Shaping a minibinder against a Xanthomonas conjugal transfer protein

The starting design is a 90-residue helical minibinder that lays its second and third helices against the helices of the target, a conjugal transfer protein from Xanthomonas (possibly just one domain of it). Nothing here was measured: all structures and outcomes are computed predictions.

Target: MSVDAHSENVDAIDRIHDIAHRAGSLITLLIAFYCQTKRDSELSDSALVGVMTQLQDDLVRIEALAKAADSS

Starting binder: VRRRFRAARVARLLSRIYERLRRLDRRRRRPDSGSSSDVYEAVRLIIAAVRRLASSEDISDDTKTELLRIIKHEFRDAVRAIIRRLRRAR

Predicted structure:
Amino acid sequence: MSVDAHSENVDAIDRIHDIAHRAGSLITLLIAFYCQTKRDSELSDSALVGVMTQLQDDLVRIEALAKAADSS
Amino acid sequence: VRRRFRAARVARLLSRIYERLRRLDRRRRRPDSGSSSDVYEAVRLIIAAVRRLASSEDISDDTKTELLRIIKHEFRDAVRAIIRRLRRAR
Repeated sequence: MSVDAHSENVDAIDRIHDIAHRAGSLITLLIAFYCQTKRDSELSDSALVGVMTQLQDDLVRIEALAKAADSS
Repeated sequence: VRRRFRAARVARLLSRIYERLRRLDRRRRRPDSGSSSDVYEAVRLIIAAVRRLASSEDISDDTKTELLRIIKHEFRDAVRAIIRRLRRAR
């Protein structure tokens, strides 16, 4: 009953950590892909936009989770 | 001139974001900085940089790589700072 605030912070930290791990992996994949000396730009550009969009969403979610937990 | 002008303008905007990220990185290394607004500013700058990278076709792969390496470092530091803040606030 009195553990709701503690449980909410632990949940926020765990969720931020999970999202951050995925976002970090996406950044690493993007770097590895752009470092290639030759790539198939037609197919890869479409997939890269999708990856960049997911990275954007992950970052926005991290900010939202952190702000909600911080303001409580 | 139309496409080349637009690409040059996008590159200048990304350069400004890059310089602000480097300034934030230097500020975090100093003991008298580290306010909560700096952490959220870093996240907002990273979001803006990713959004510009996602929408830009005329940015070279070398420029994208350099920006992504900076973003990776700033992202890792910002997340660590966020988690540290949330743990300390208990």

On the binder's helix 2, I47 and V50 cover the target's L55 to V60 stretch, while R44 forms a salt bridge with target E63. On helix 3, L68 rests against target L30, I31 and Y34, K72 hydrogen-bonds to target T28, and F75 sits among target A20, A23, I27, L59 and I62. Each trial makes replacements in the incumbent, the best binder so far, and is judged against it.

What does R51->T + D61->G + L68->F + I71->F do in trial 1?

Result: Predicted binding is much weaker, and the binder has no reliable placement. The replacements remove side chains that hydrogen-bond to target Q56 and pair with target R39. Phenylalanine at 68 may also crowd the patch that leucine fits, though no single cause is isolated.

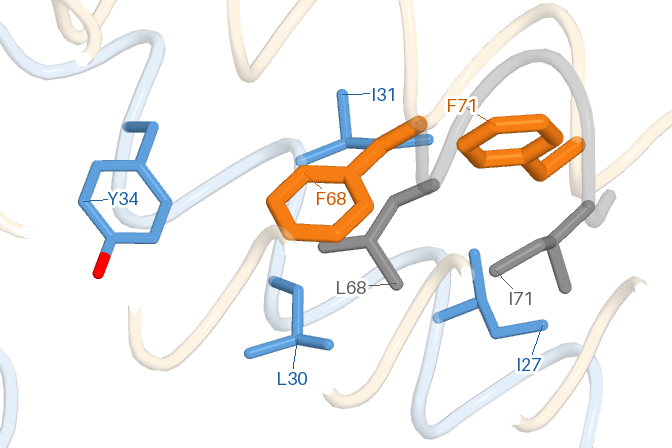
L68->F and I71->F near target I27, L30, I31 and Y34, with old side chains gray, new ones orange and target residues blue. Dashes in these pictures mark polar contacts in a single prediction; some don't hold up in repeat predictions, and the text doesn't count them.

How does trial 2 fare with A54->S + D61->G + L68->R + R69->E?

Result: The set is predicted to diminish binding sharply, leaving the pose uncertain. Arginine at 68 would bring charge into the greasy patch around target L30 and I31, a plausible cost. Serine likewise puts a polar group where A54 meets target M52.

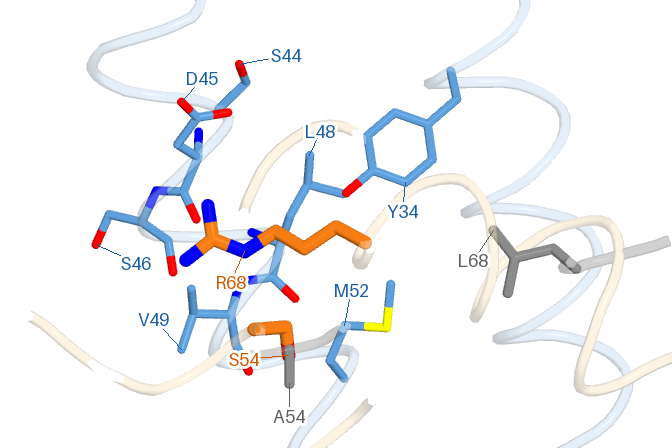
L68->R and A54->S, overlaid on the earlier pose, near target Y34, L48, V49 and M52.

What follows from L68->I + R69->F + R85->Y + R90->Q in trial 3?

Result: Predicted affinity decreases steeply, with no dependable pose. Isoleucine keeps position 68 hydrophobic but branches closer to the backbone, so shape may matter. Tyrosine at 85 also cannot keep the salt bridge to target D70.

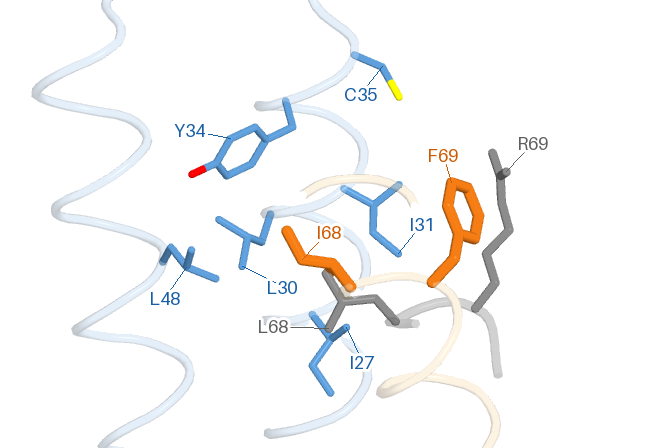
L68->I and R69->F beside target I27, L30, I31, Y34 and C35.

Trial 4 brings Y40->L + I47->Y + A54->V. What happens?

Result: Predicted binding is stronger, and this variant becomes the incumbent. L40 gives up tyrosine's hydrogen bonds to target D70 and the A66 backbone, and lies against target E63. Y47 spans target M52, Q56 and L59, where isoleucine met L59 and V60. V54 keeps target M52 and adds L30 and L48. Broader nonpolar coverage may outweigh the lost hydrogen bonds, including binder R51's to target Q56, but the credit belongs to the set.

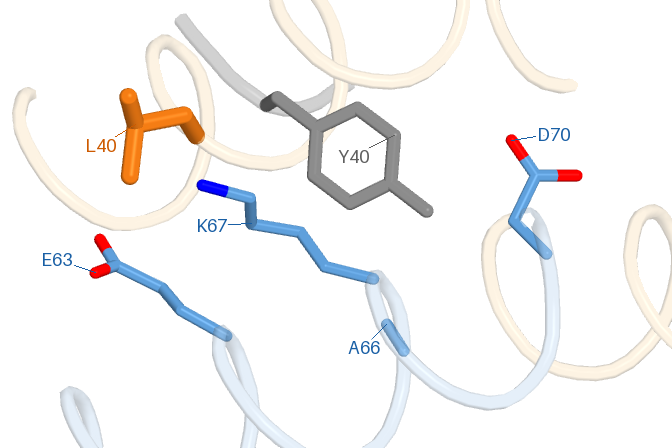
Y40->L beside target E63, A66, K67 and D70.

Where does L68->I + F75->I + L86->F lead in trial 5?

Result: Predicted binding is far weaker, and no trustworthy pose emerges. All the new side chains are hydrophobic, so greasiness alone seems insufficient. Isoleucine probably cannot fill the space of the F75 ring, and phenylalanine may be bulky where L86 meets target I13 and A69.

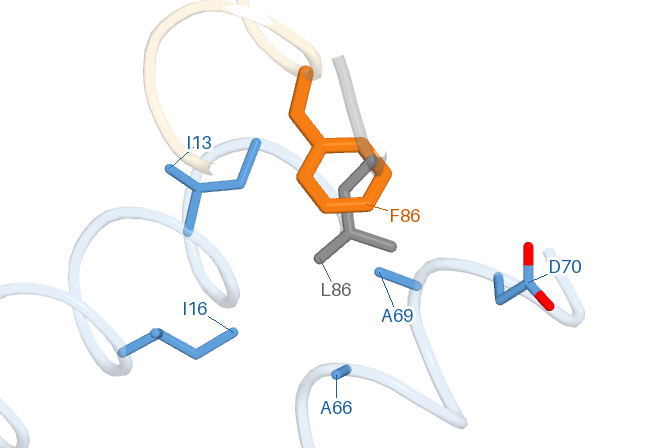
L86->F among target I13, I16, A66, A69 and D70.

What about L40->I + I82->V + R87->Y, trial 6?

Result: Predicted affinity decreases greatly. The binder shifts, I40 loses the hold on target E63, and Y87 finds no lasting partner. V82 only grazes target I62, while binder V54 and F75 lose target L48 and G24. These modest contacts do not reveal what drives the move.

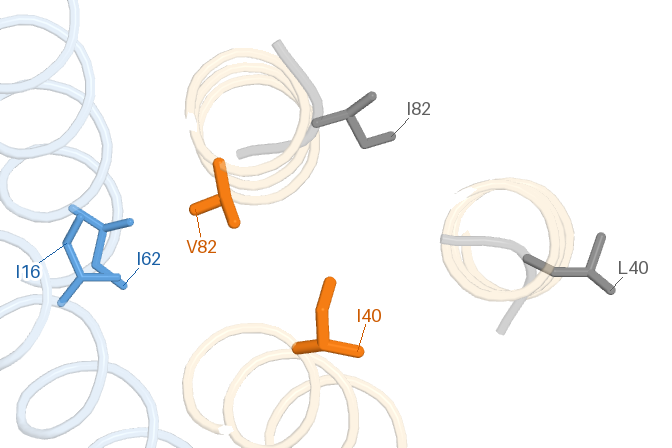
L40->I and I82->V, with the old binder overlaid on the new pose and target I16 and I62 drawn.

How does V1->F + A8->G + L53->T + T65->V play out in trial 7?

Result: The combination is predicted to boost binding and becomes the incumbent. Positions 1, 8 and 53 make no stable target contact before or after. V65 keeps threonine's contacts with target Y34 and C35 but drops I31. Trading a hydroxyl for a methyl may suit this nonpolar spot, although the contacts do not explain the gain.

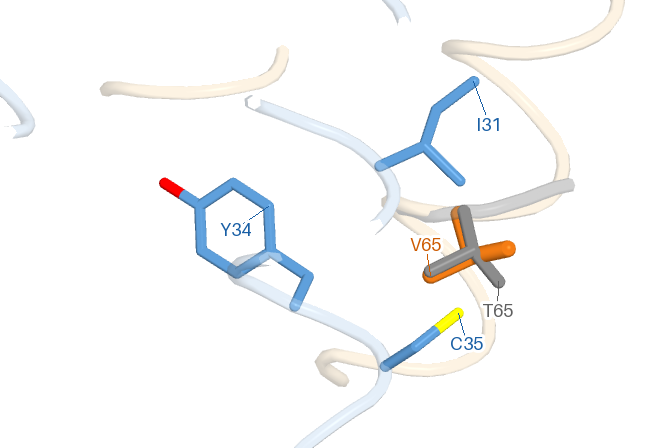
T65->V next to target I31, Y34 and C35.

In trial 8, what comes of Y47->F + K72->Q + R87->Y + A89->N?

Result: Predicted binding is much weaker. F47 keeps target Q56 and L59 but loses M52, and binder V50 loses target L55. Q72 retains the hydrogen bond to target T28 but leaves G24. Y87 now rests on target I13, so added contact at the edge apparently cannot offset thinner coverage in the middle.

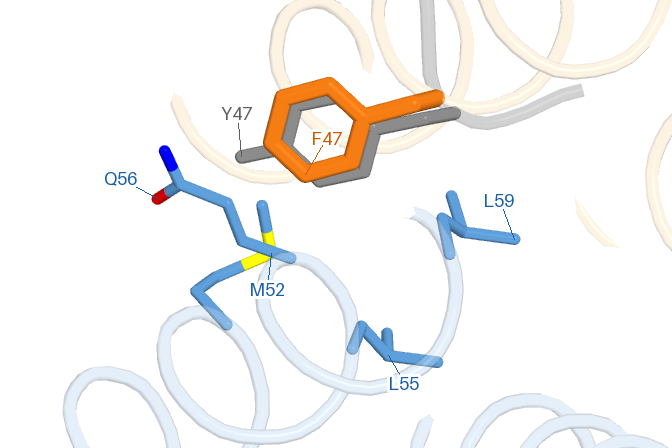
Y47->F with target M52, L55, Q56 and L59.

What is the effect of I46->W + V65->F + F75->R + V79->M in trial 9?

Result: Predicted affinity decreases heavily, and the model cannot place the binder with confidence. Arginine would carry charge into the nonpolar pocket of F75. The other replacements all add bulk, which may be hard to house where V79 meets the target's small A20.

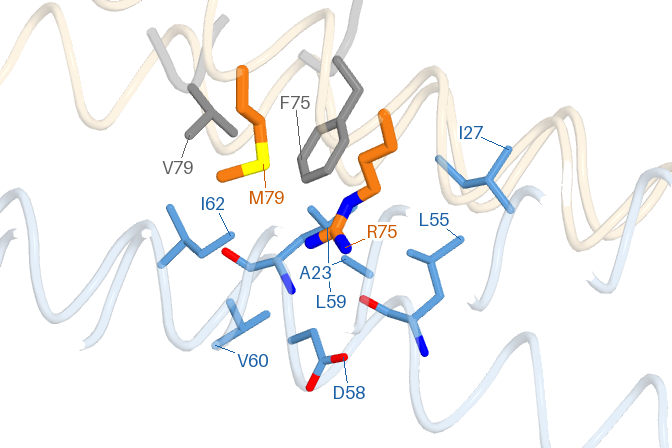
F75->R and V79->M, overlaid on the earlier pose, near target A23, I27, L59 and I62.

Trial 10 tries G34->M + S36->T + R51->E + T53->I. With what effect?

Result: Predicted binding is weaker. T36 settles against target D70 and E51 against target M52, both previously faint contacts, while positions 34 and 53 stay unengaged. Binder K72 loses target G24 and L86 loses target D70, which may cost more than the new contacts supply.

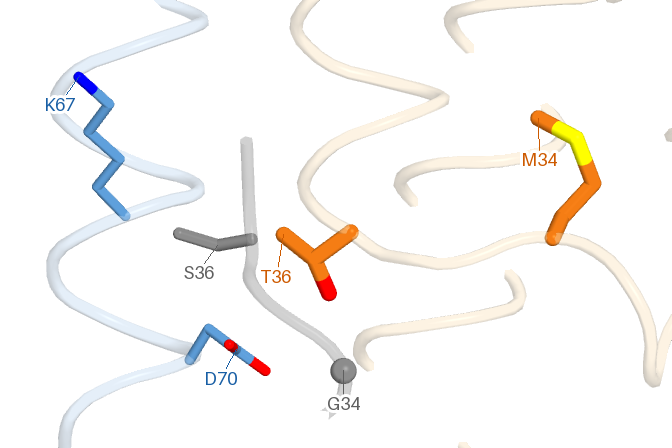
S36->T and G34->M with target K67 and D70.

How does the binder respond to R44->F + K64->M + R90->T in trial 11?

Result: These replacements are predicted to diminish binding greatly. F44 forfeits the salt bridge to target E63 and merely brushes Q56. M64 still meets target Y34, and T90 engages target H6 and N9. The pose moves, however, and binder Y47 and V50 lose target Q56 and L55, suggesting a poorer seat for helix 2.

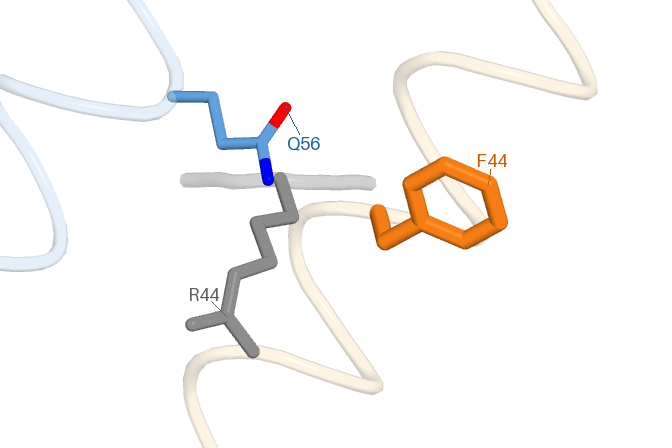
R44->F near target Q56, with the old binder overlaid on the new pose.

What does trial 12 show for S36->H + L40->Y + K64->V + R90->Y?

Result: Predicted affinity decreases sharply. Y90 rests on target H6, but the binder shifts and positions 36, 40 and 64 have no lasting contact. Restoring Y40 therefore does not restore its original hydrogen bonds. Binder Y47 also loses target M52 and L59, and the R44 salt bridge breaks.

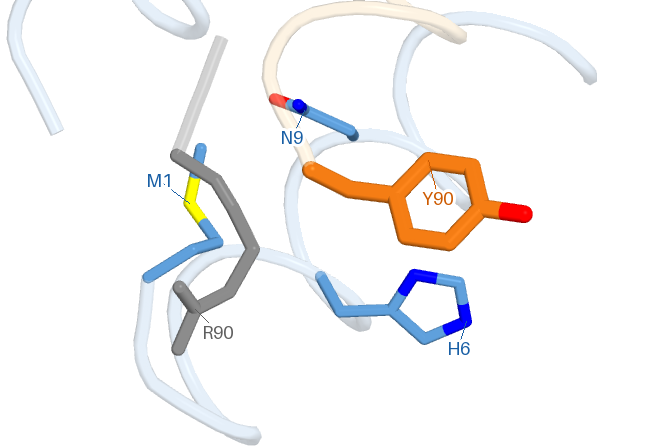
R90->Y near target M1, H6 and N9.

And R22->N + S36->T + Y47->F, in trial 13?

Result: Predicted binding is far weaker. N22 makes no stable contact, and T36 only skims the target. F47 gains target L55 but again loses M52, and binder V50 loses both, despite new hydrogen bonds from binder S37 and R51. Together with trial 8, this suggests that tyrosine's hydroxyl helps position helix 2, though neither trial isolates it.

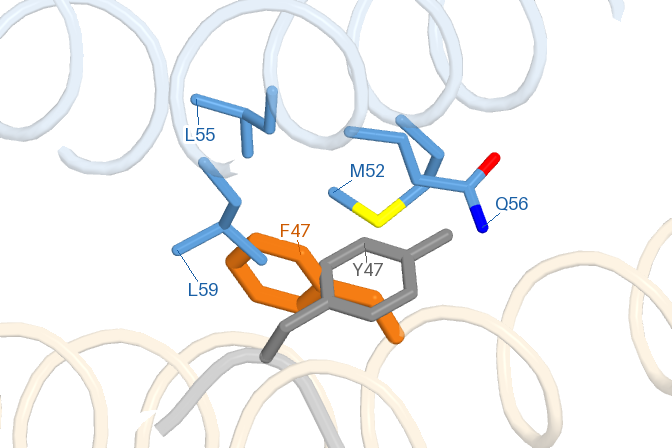
Y47->F among target M52, L55, Q56 and L59.

What happens in trial 14, with L68->V + F75->S + I83->V?

Result: Predicted affinity decreases steeply, and the pose becomes unreliable. Each replacement shrinks a side chain that touches the target, including I83 on target I13. Serine in particular would leave the F75 pocket largely empty, so lost hydrophobic filling is a likely cause.

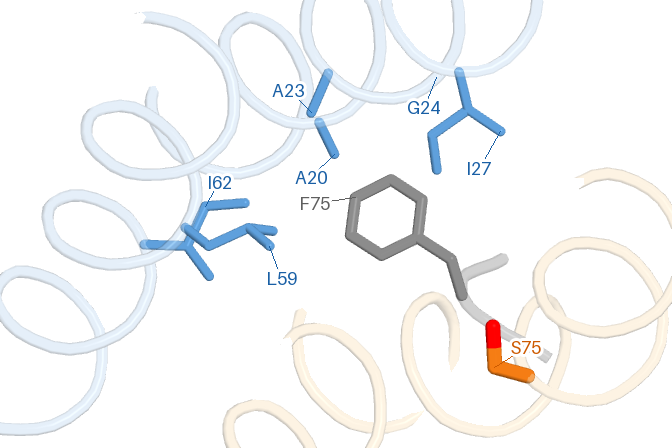
F75->S, overlaid on the earlier pose, amid target A20, A23, G24, I27, L59 and I62.

How does L40->I + R44->E + R51->I + K72->R compare in trial 15?

Result: Predicted binding is about the same, and the incumbent stays. I40 keeps target E63 and K67, so isoleucine can be accommodated here. I51 leans on target M52, and R72 keeps the T28 hydrogen bond while trading target G24 for I31. E44 loses the salt bridge to target E63, which suggests that the bridge is dispensable or that the other replacements compensate.

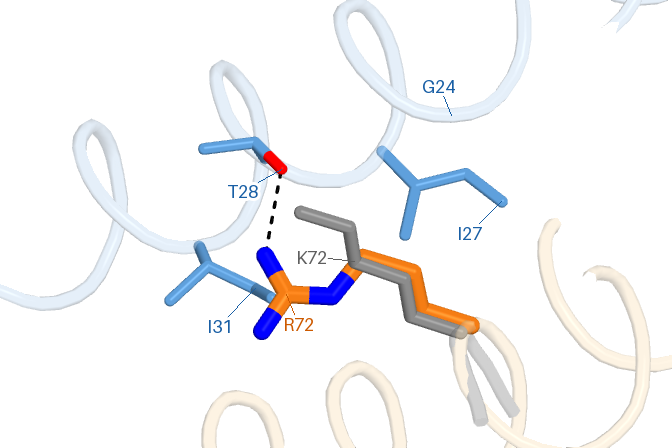
K72->R beside target G24, I27, T28 and I31.

Trial 16 makes V43->D + D61->I + K64->M + R69->S. What follows?

Result: The set is predicted to diminish binding severely. I61 and M64 still touch target Y34, but S69 scarcely reaches target I31. D43 loses valine's contact with target L59, plausibly because a charge suits that leucine poorly. The binder shifts, bringing its helix 1 against target V49 and M52, while Y47 leaves M52.

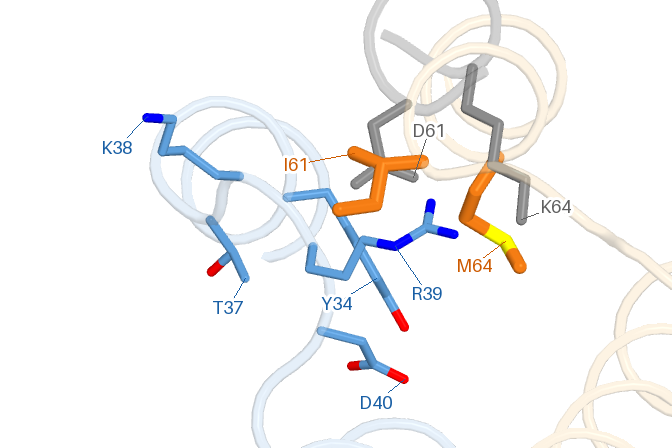
D61->I and K64->M near target Y34, T37, K38, R39 and D40.

What does V50->Y + K64->F + R87->F yield in trial 17?

Result: Predicted binding is much weaker. F64 adds target L48 to Y34, and F87 meets target I13. Y50, however, loses valine's contacts with target M52 and L55, perhaps because the ring is too large. The pose shifts, and binder L40, V43 and R44 lose target K67, L59 and E63.

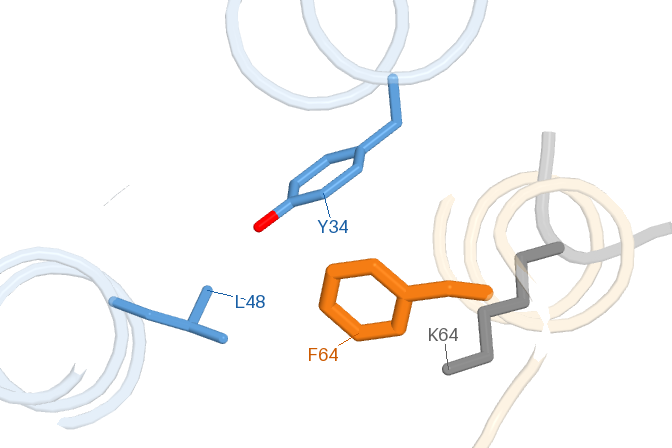
K64->F beside target Y34 and L48.

The best design overall comes from trial 7 and carries V1->F + A8->G + Y40->L + I47->Y + L53->T + A54->V + T65->V. Its predicted binding is stronger than the starting design's, and its interface is modelled with confidence.

Final binder: FRRRFRAGRVARLLSRIYERLRRLDRRRRRPDSGSSSDVLEAVRLIYAAVRRTVSSEDISDDTKVELLRIIKHEFRDAVRAIIRRLRRAR

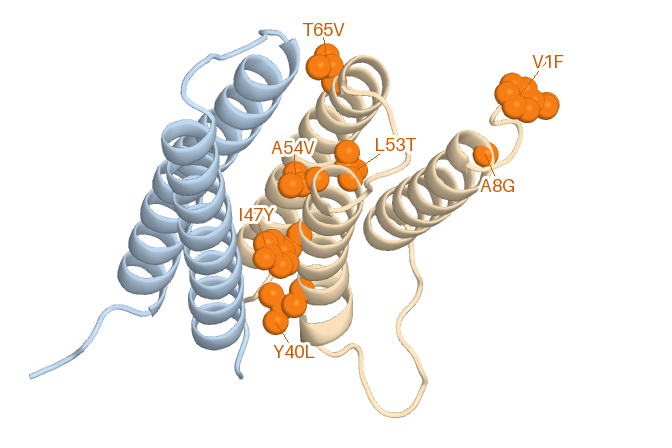
The final complex, with the target pale blue, the binder pale orange and side chains that differ from the start as orange spheres.

What, then, does this target want? The predictions favor a closely fitted nonpolar core, though replacements always come in groups and each preference is an inference. On the binder's helix 3, they favor leucine at 68 against target L30, I31 and Y34, and phenylalanine at 75 among target A20, A23, I27, L59 and I62. Every variant that alters either loses a reliable pose. Compact hydrophobic residues at 65, 79, 83 and 86 extend this surface, and lysine or arginine at 72 reaches target T28.

On the binder's helix 2, they favor tyrosine at 47 across target M52, Q56 and L59, valines at 43, 50 and 54, and an aliphatic residue at 40. They argue against charge in the core, a ring at 50, and trading central fit for contacts at the edge. Lysine at 64 is also worth keeping, since every set that replaces it shifts the binder and weakens predicted binding.